Antibody variants against a Consortin N-terminal domain-containing protein

The target is a Consortin N-terminal domain-containing protein from Actinopteri, possibly a single domain of it: MRRPAAGAGFMSRAGMLSDDREALYVQGRQFQQQGEPEAARKCFLTCLQGLTHVHSFQSLPDCLHQIAEVFNHEKKYVKALRFIQAEKMFYEVALADLTALQGSSGKSTVLTILAYTV

The starting antibody Fv is: VH: QVQLVESGGGVVRPGRSLRLSCAASGFTITDYDMNWVRQAPGKGLEWVAYIDNSGSDKYYRDSVKGRFTISRDDSKNTLYLQMNSLRTEDTAVYYCAREPVPKLKDSGEIELDDVWGLGTTVTVSS VL: DIVMTQSPLSLSVTPGEPASISCRSSQSPSILSLVEGVDWYLQKPGHSPQLLIYLISNRASGVPDRFSGSGSGTEYTLKISRVEAEDVGVYYCMQPSENSITFGQGTKLEIK

Here is the predicted structure of the unmutated complex.
Amino acid sequence: MRRPAAGAGFMSRAGMLSDDREALYVQGRQFQQQGEPEAARKCFLTCLQGLTHVHSFQSLPDCLHQIAEVFNHEKKYVKALRFIQAEKMFYEVALADLTALQGSSGKSTVLTILAYTV
Amino acid sequence: QVQLVESGGGVVRPGRSLRLSCAASGFTITDYDMNWVRQAPGKGLEWVAYIDNSGSDKYYRDSVKGRFTISRDDSKNTLYLQMNSLRTEDTAVYYCAREPVPKLKDSGEIELDDVWGLGTTVTVSS
Amino acid sequence: DIVMTQSPLSLSVTPGEPASISCRSSQSPSILSLVEGVDWYLQKPGHSPQLLIYLISNRASGVPDRFSGSGSGTEYTLKISRVEAEDVGVYYCMQPSENSITFGQGTKLEIK
């Protein structure tokens, strides 16, 4: 029987469920509020393990933003930049998806590819 | 102004030890992540070791794990690579490199600055 | 461990002509791998490596705009729109991961 990820158990990279990622994100935010940025960073980065589709993690853009904030506070500016750029690309893909829904079919496949590639 | 200078290379027999030094000037070494990268004669670049700006996170390529130790002396602004149990395949030029750093230009553009040393040669031969 | 496979390993180009170097990562595509991206380095003969491109497509300080980078999935490409004599050297792609850094084998660029 699989237990919820809320305990000490670690999920495989391919096995984390969407609800488990959201719970882990909330835990990361709690560590952040408690002044434990190292633990928060680990939670947020673990949310991204095995994530291949942007829609599998509803808090993805928020999580990317928080990771960038943590790296910025750690003065790891190049790492922060990478996550800022990823957050920007998420919103660009989302905007393009809205445009494609108003236009012709088939363009959502191209925009989904952006979420996997760049 | 900003400069990295490696030293401590030499010729040694297998099984011996060497300590490489990388002296930093023009910046404070504890503000940046630092790496050692090596290049065997006629071969490509190969990452060796990493230390983060706080000094608490250290990572090594698998082939050197347990034999090499990255460290630094903050008072001397110097990065080190302690190399024990050297093997012939460790023969290379060893570079130290600082992580690239964003630089805000007067134009408002952001560019990354890159800093590498000139390298120090380690030769391990029987 | 990630393996970065470059193609071609050697390239001979007439000055003024374009050049293209590809790099394939053995890492499965994921959001984290896209965030980490790919960087490109040039090592000119007798010199230390220098950063050319970071985060797939961004030029480093002082790099001419004839250099460009792109990527898709596990495939990444460095392009030089018009090769000049100063571009001679060995080009490396590089991908960071959580605990390591991996370089490709290098692509030697020469002038014909």
């Amino acid at each position: 029987m699989r237990r919820p990820a809320a305990g000490a158990g670690f999920m495989s990279r391919a096995g984390m469920l969407s609800d488990d990622r959201e719970a882990l994100y909330v835990q990361g935010r709690q560590f952040q509020q408690q002044g434990e940025p190292e633990a928060a960073r680990k939670c947020f980065l673990t949310c991204l393990q095995g994530l291949t589709h942007v829609h599998s993690f509803q808090s993805l853009p928020d999580c990317l933003h928080q990771i960038a904030e943590v790296f910025n506070h750690e003065k790891k500016y190049v790492k922060a930049l990478r996550f800022i750029q990823a957050e920007k690309m998420f919103y660009e893909v989302a905007l393009a998806d809205l445009t494609a829904l108003q236009g012709s079919s088939g363009k959502s496949t191209v925009l989904t590819i952006l979420a996997y590639t760049v | 102004q900003v400069q990295l200078v490696e030293s401590g290379g030499g010729v040694v027999r297998p099984g011996r030890s060497l300590r490489l030094s990388c002296a930093a000037s023009g910046f404070t070494i504890t503000d940046y992540d630092m790496n050692w990268v090596r290049q065997a004669p006629g071969k490509g670049l190969e990452w060796v070791a990493y230390i983060d700006n706080s000094g608490s996170d250290k990572y090594y390529r698998d082939s050197v794990k347990g034999r090499f130790t990255i460290s630094r002396d903050d008072s001397k602004n110097t990065l080190y690579l302690q190399m024990n149990s050297l093997r012939t395949e460790d023969t290379a030029v060893y570079y130290c490199a600082r992580e690239p750093v964003p630089k805000l230009k007067d134009s408002g553009e952001i560019e990354l600055d890159d800093v590498w040393g000139l390298g120090t040669t380690v030769t391990v031969s029987s | 461990d990630i393996v970065m496979t470059q193609s071609p390993l050697s390239l001979s180009v007439t000055p003024g002509e374009p050049a293209s170097i590809s790099c394939r990562s053995s890492q499965s595509p994921s959001i984290l791998s896209l965030v980490e991206g790919v960087d490109w380095y040039l090592q000119k003969p007798g010199h230390s490596p220098q950063l050319l491109i970071y985060l797939i497509s961004n030029r480093a300080s002082g790099v001419p705009d004839r250099f460009s980078g792109s990527g898709s999935g596990t495939e990444y490409t460095l392009k030089i729109s018009r090769v000049e004599a100063e571009d001679v050297g060995v080009y490396y792609c590089m991908q960071p991961s959580e605990n390591s850094i991996t370089f490709g084998q290098g692509t030697k660029l020469e002038i014909k």

All structures and binding effects described here are computed, and none has been tested by experiment.

1. What happens with H:P102Y, which puts tyrosine in CDR-H3 (H: and L: mark the antibody's heavy and light chains, each numbered sequentially)? Predicted binding is reduced. The proline rests against target Y77 and V78, whereas the tyrosine candidate cannot be placed reliably on the target. Proline is compact and restricts the backbone, so a large aromatic replacement may disturb both the fit and the shape of the loop. The starting sequence remains the working design.

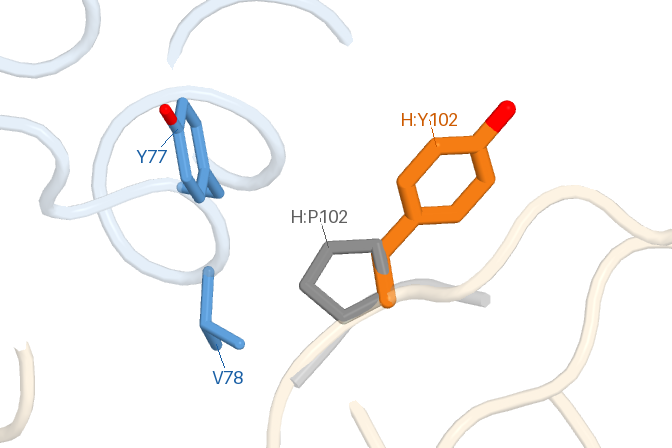
H:P102Y is laid onto the earlier pose beside target Y77 and V78, with the old side chain gray, the new one orange and target residues blue. The close-ups each come from a single predicted structure, whose polar contacts are dashed; a bond that most other predictions lack is treated as absent in the text.

2. What if proline is introduced instead, with L:L34P in CDR-L1? This change is predicted to be very harmful. The leucine only grazes target L114, A115 and T117, yet without it no dependable binding arrangement emerges. Such light contacts hardly account for so large a loss. More likely, proline's constrained ring and missing backbone NH distort a loop whose neighboring residues also meet the target.

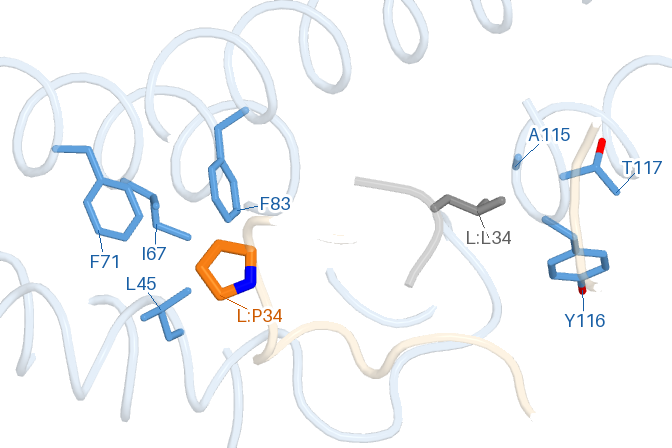
L:L34P is overlaid on the earlier pose, with target residues including F83, A115, Y116 and T117.

3. How does L:L55Y fare in CDR-L2? Predicted binding is reduced. The leucine lies against L81, R82 and Q85 on a target helix, where even the polar residues offer carbon-rich stems for packing. With tyrosine, the position of the antibody becomes uncertain. A branched aliphatic side chain probably follows this surface better than a longer, flat ring tipped with a hydroxyl.

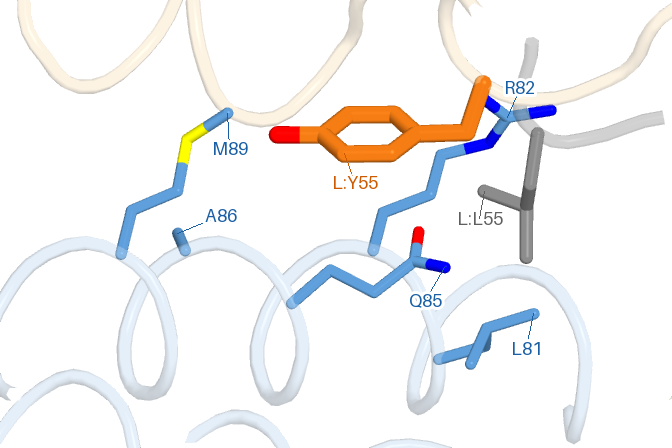
L:L55Y is shown with target L81, R82, Q85, A86 and M89.

4. In the same loop, what comes of exchanging one small polar residue for another with L:N58T? The exchange is predicted to be harmful. Asparagine has only a glancing contact with target Q85, and the threonine candidate yields no trustworthy complex. The contacts do not settle why, although asparagine's amide reaches farther than threonine's hydroxyl and may be a better partner for a glutamine.

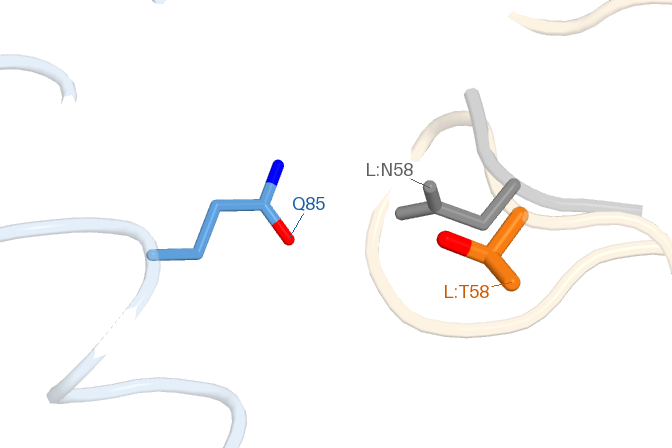
L:N58T is superimposed on the earlier pose next to target Q85.

5. Back in CDR-L1, what does L:V35Y do? Predicted binding is greatly reduced. Valine nestles among target R82, F83 and A86, on one face of a helix, and the model finds no convincing placement once tyrosine takes over. The likely trouble is size: a space that suits valine's two methyl groups need not admit an entire aromatic ring.

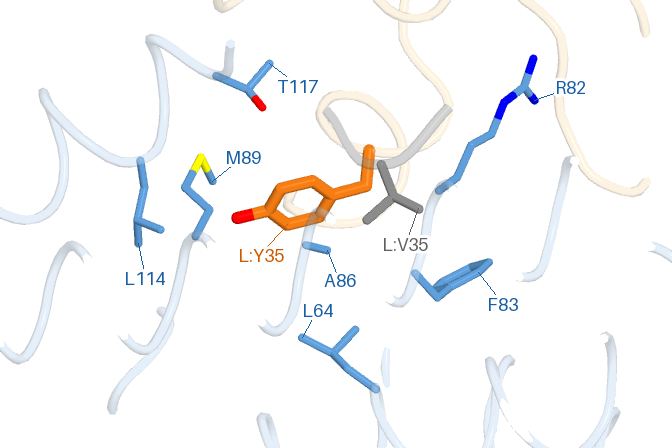
L:V35Y appears among target residues including L64, R82, F83 and A86.

6. And what of a small, charged residue at that position, L:V35D? It too is predicted to be very harmful. Valine's packing on target R82, F83 and A86 gives way to an uncertain complex. Aspartate might look like a partner for the arginine, but it would also have to shed water beside phenylalanine and alanine. Together with the tyrosine result, this suggests that the site needs a side chain both small and nonpolar.

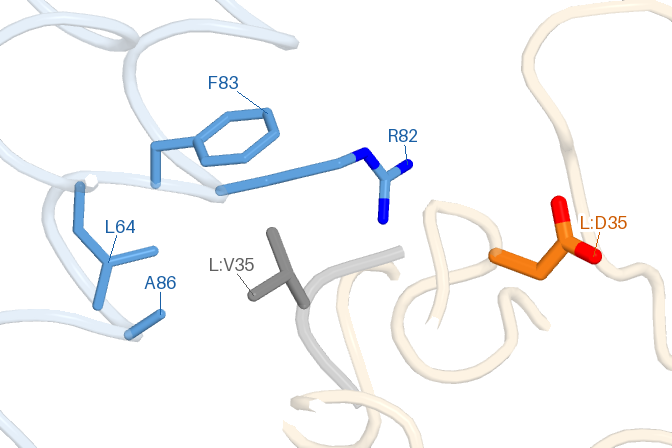
L:V35D is laid onto the earlier pose with target L64, R82, F83 and A86.

7. What follows when H:L104N makes a CDR-H3 residue polar? Predicted binding is essentially unchanged. Neither leucine nor asparagine keeps up a contact with the target, which plausibly explains the tolerance. The antibody does shift, and H:P102 loses its packing against target Y77, at no evident net cost. The change is not carried forward.

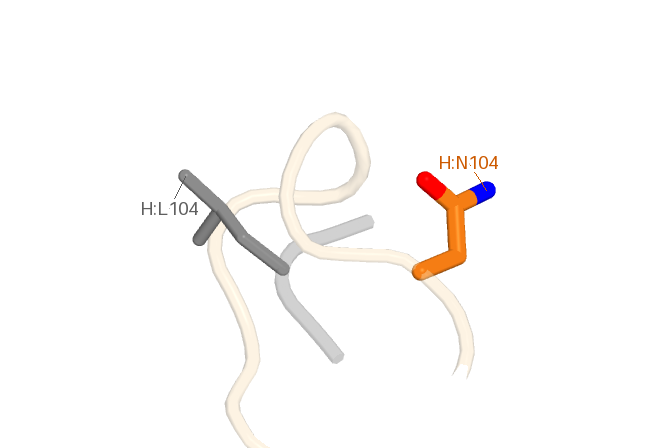
H:L104N is shown with the old binder laid onto the new pose and no target residue near enough to draw.

8. How does the design respond to L:D39Q, which trades an acid for an amide in CDR-L1? Predicted binding is sharply reduced. The aspartate forms a salt bridge with target R82, and the glutamine candidate has no reliable docking geometry. Glutamine can still make hydrogen bonds, but it is longer and neutral. The inference is that this arginine, with L:V35 and L:L55 packed against it, needs a well-placed negative partner.

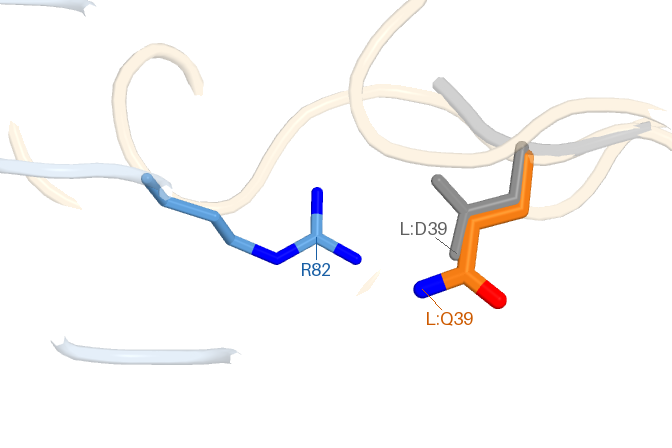
L:D39Q is overlaid on the earlier pose beside target R82.

9. What about replacing an acid in CDR-H2 with leucine, as in H:D57L? This is predicted to be harmful. The aspartate only brushes target K76, and the leucine candidate is too uncertainly placed for its contacts to be read. Opposite charges attract even without close packing, so the aspartate may help to accommodate this lysine in a way that a hydrocarbon cannot.

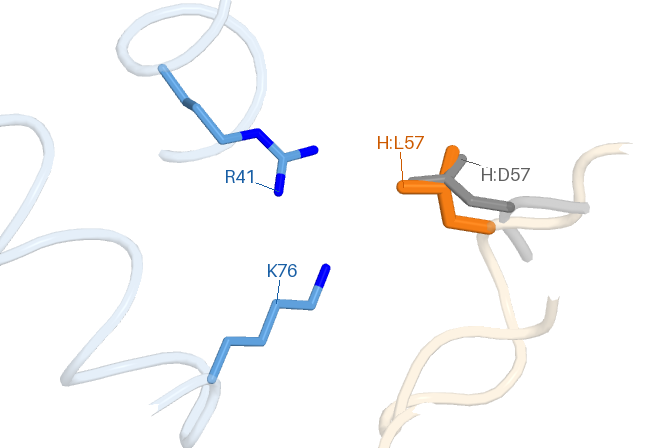
H:D57L is shown with target R41 and K76.

10. What is the effect of removing a side chain altogether, with L:S30G in CDR-L1? Predicted binding is reduced. Serine makes marginal contact with target L51 and T52, while glycine leaves the complex poorly defined. Next door, L:I31 forms a hydrogen bond with target L51, backbone to backbone. Glycine's extra freedom may loosen that pairing, though the serine's own contacts explain little.

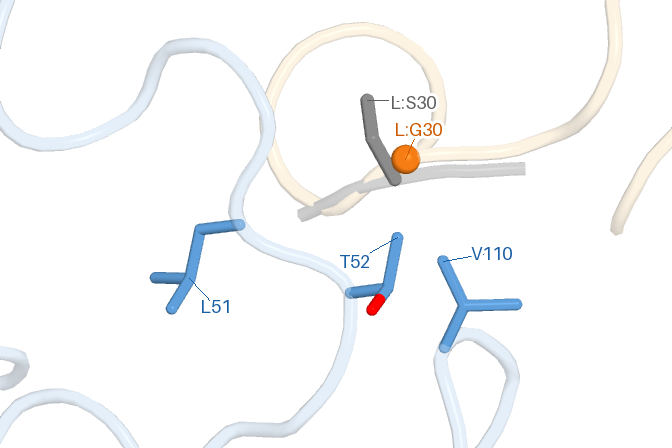
L:S30G appears with target L51, T52 and V110.

11. Suppose the charge stays and the side chain shortens, as with H:E99D in CDR-H3: what then? The change is predicted to be harmful. Glutamate just reaches target K75, and with aspartate no credible bound arrangement is found. Losing a methylene may draw the carboxylate away from the lysine or alter the base of the loop. So faint a contact cannot decide between these explanations.

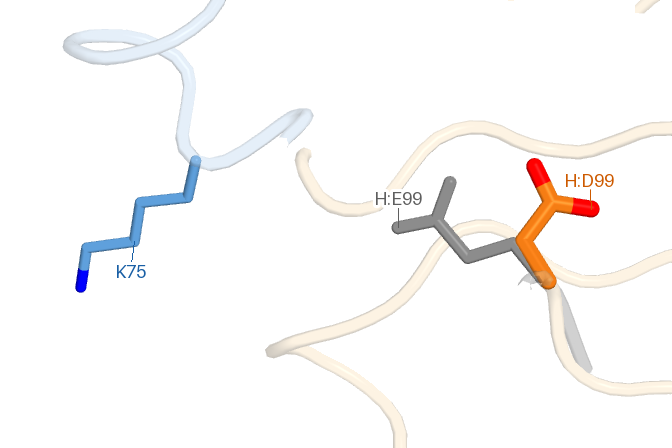
H:E99D is shown beside target K75.

12. How does the opposite exchange, H:D33E, turn out in CDR-H1? Predicted binding is improved. Aspartate already forms a salt bridge with target K79, and glutamate keeps it while also packing against target K76. Elsewhere, L:I31 gains a contact with target L60. The extra methylene appears to let one acidic residue serve both lysines, pairing with the charge of one and lying against the other. This candidate becomes the working design.

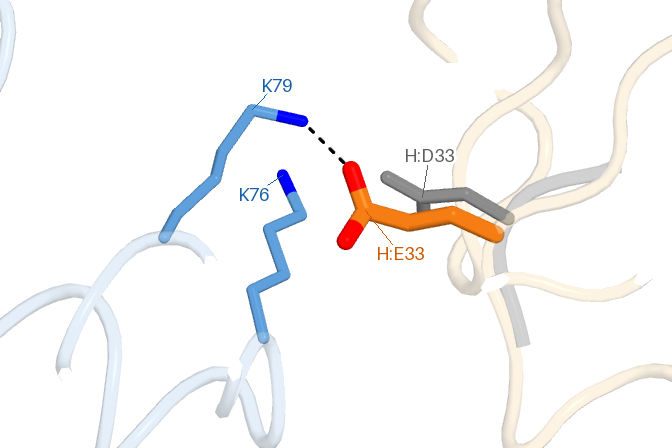
H:D33E is shown with target K76 and K79.

13. With H:E33 in place, what does L:V35L bring to CDR-L1? Predicted binding is greatly reduced. Valine fits against target R82, F83 and A86, but the leucine candidate cannot be docked with any assurance. Leucine is also nonpolar and only one carbon larger, though it branches farther from the backbone. Since tyrosine, aspartate and leucine all fare badly, the site seems to select valine's particular shape as well as its oily character.

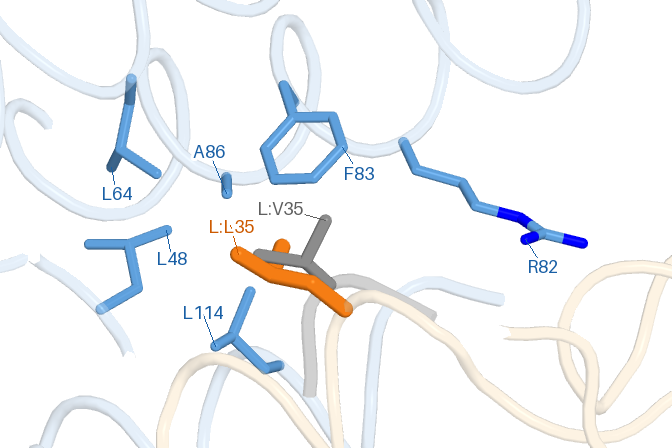
L:V35L appears among target L48, L64, R82, F83, A86 and L114.

14. What does an aromatic ring do in CDR-L3, with L:N99Y? It is predicted to be harmless, leaving the candidate about level with the working design. Neither asparagine nor tyrosine engages the target consistently, so the ring presumably has little to grip or obstruct. H:I110 picks up packing against target L81 elsewhere, without a clear overall benefit. The working design keeps its asparagine.

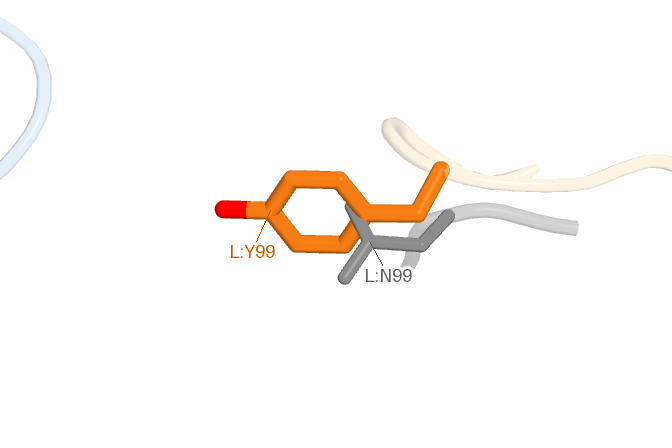
L:N99Y is shown with no target residue close enough to be drawn.

15. Where does L:L32V, a shorter aliphatic residue in CDR-L1, leave the design? Predicted binding is reduced. Leucine packs against target L48 and F83, whereas valine merely skims target L48 and Q49. Nearby, L:I31 loses target L60 and L:V35 loses target A86, although L:L34 gains target M89. Leucine's length seems necessary to span this hydrophobic patch and keep the rest of the loop seated.

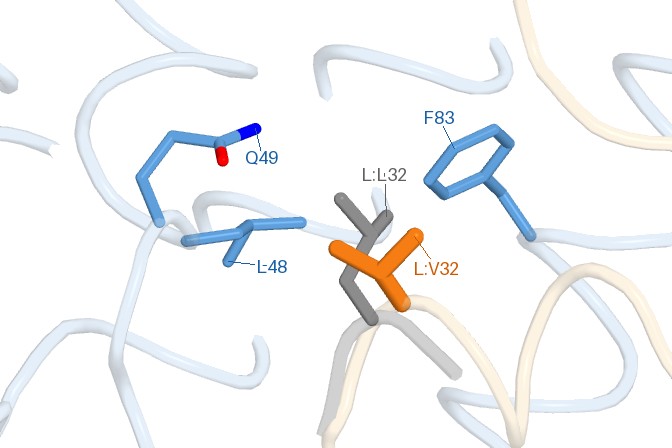
L:L32V is shown with target L48, Q49 and F83.

16. Returning to the CDR-H3 proline, how does H:P102K behave? It is predicted to be harmful. In the current working design, proline sits against target Y77 and L81. Lysine retains only a slight touch on target L81, the antibody shifts, and L:I31 parts from target L60. With both tyrosine and lysine falling short, the simplest reading is that this surface favors proline's compact, rigid ring.

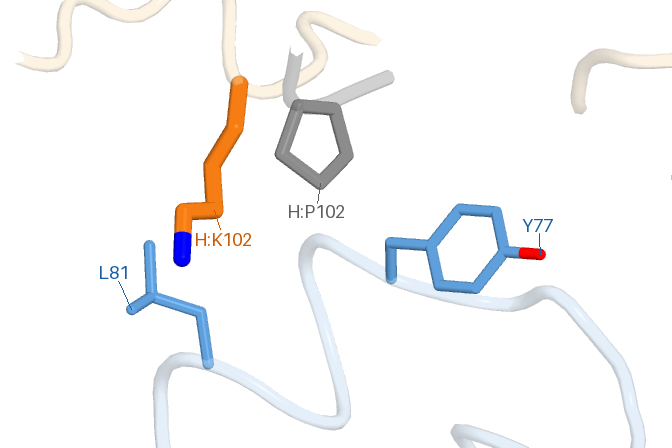
H:P102K appears beside target Y77 and L81.

17. What happens when L:E36W exchanges an acid in CDR-L1 for tryptophan? Predicted binding is greatly improved. With glutamate, the only contact is a backbone hydrogen bond to target R82. Tryptophan preserves that bond and adds packing against target K79, R82 and F83. Despite the positive charges nearby, the glutamate has no salt bridge to give up, and the broad indole probably gains by covering the long stems of lysine and arginine along with the phenylalanine ring. The change joins the working design.

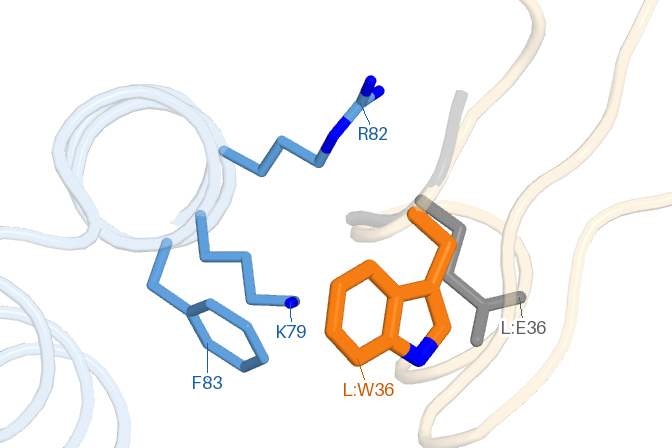
L:E36W is shown with target K79, R82 and F83.

The best design of the series is H:D33E + L:E36W, with predicted binding greatly improved over the start: VH: QVQLVESGGGVVRPGRSLRLSCAASGFTITDYEMNWVRQAPGKGLEWVAYIDNSGSDKYYRDSVKGRFTISRDDSKNTLYLQMNSLRTEDTAVYYCAREPVPKLKDSGEIELDDVWGLGTTVTVSS VL: DIVMTQSPLSLSVTPGEPASISCRSSQSPSILSLVWGVDWYLQKPGHSPQLLIYLISNRASGVPDRFSGSGSGTEYTLKISRVEAEDVGVYYCMQPSENSITFGQGTKLEIK

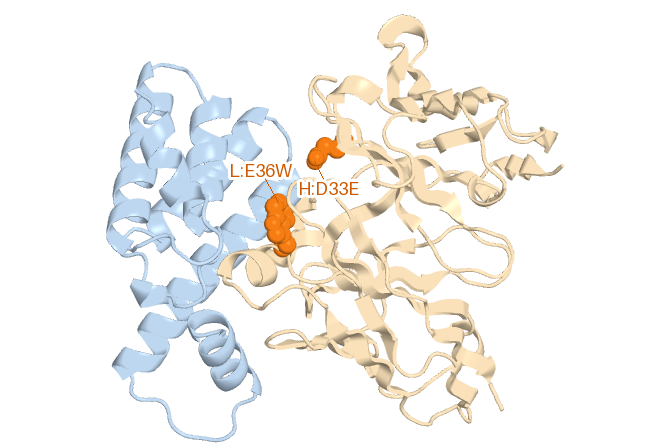
The whole final complex is shown with the target pale blue, the binder pale orange and the side chains changed by H:D33E + L:E36W as orange spheres.

What, then, does this target want from a binder? The final interface is modeled with only moderate confidence, but the predictions favor acids placed to meet its basic residues. H:E33 pairs with target K79, which also forms a hydrogen bond with H:Y50, while H:D52 and H:D57 pair with target K76 and L:D39 with target R82. Reach appears to matter along with charge, since glutamate is preferred to aspartate at both H:33 and H:99. In the final model, H:E99 packs against target V78.

Around those charges, the predictions favor closely fitted nonpolar side chains, many of them in CDR-L1. L:W36 covers target K79, R82 and F83, the small L:V35 fits against target R82, F83 and A86, and L:L32 spans target L48 and F83. L:I31 holds target L51 through both packing and a backbone hydrogen bond. Beyond that loop, compact H:P102 meets target Y77, L:L55 lies along target L81, R82 and Q85, and L:N58 adds a hydrogen bond to target Q85.

The predictions argue against removing the charge at L:39 or H:57, enlarging or charging L:V35, shortening L:L32, and putting proline at L:34 or glycine at L:30. They also disfavor tyrosine at L:55, threonine at L:58, and tyrosine or lysine at H:102. The changes at H:104 and L:99, which lack lasting contact with the target, make little difference. Bulk has to be judged one position at a time: a large aromatic residue is strongly favored at L:36 and strongly disfavored right beside it at L:35.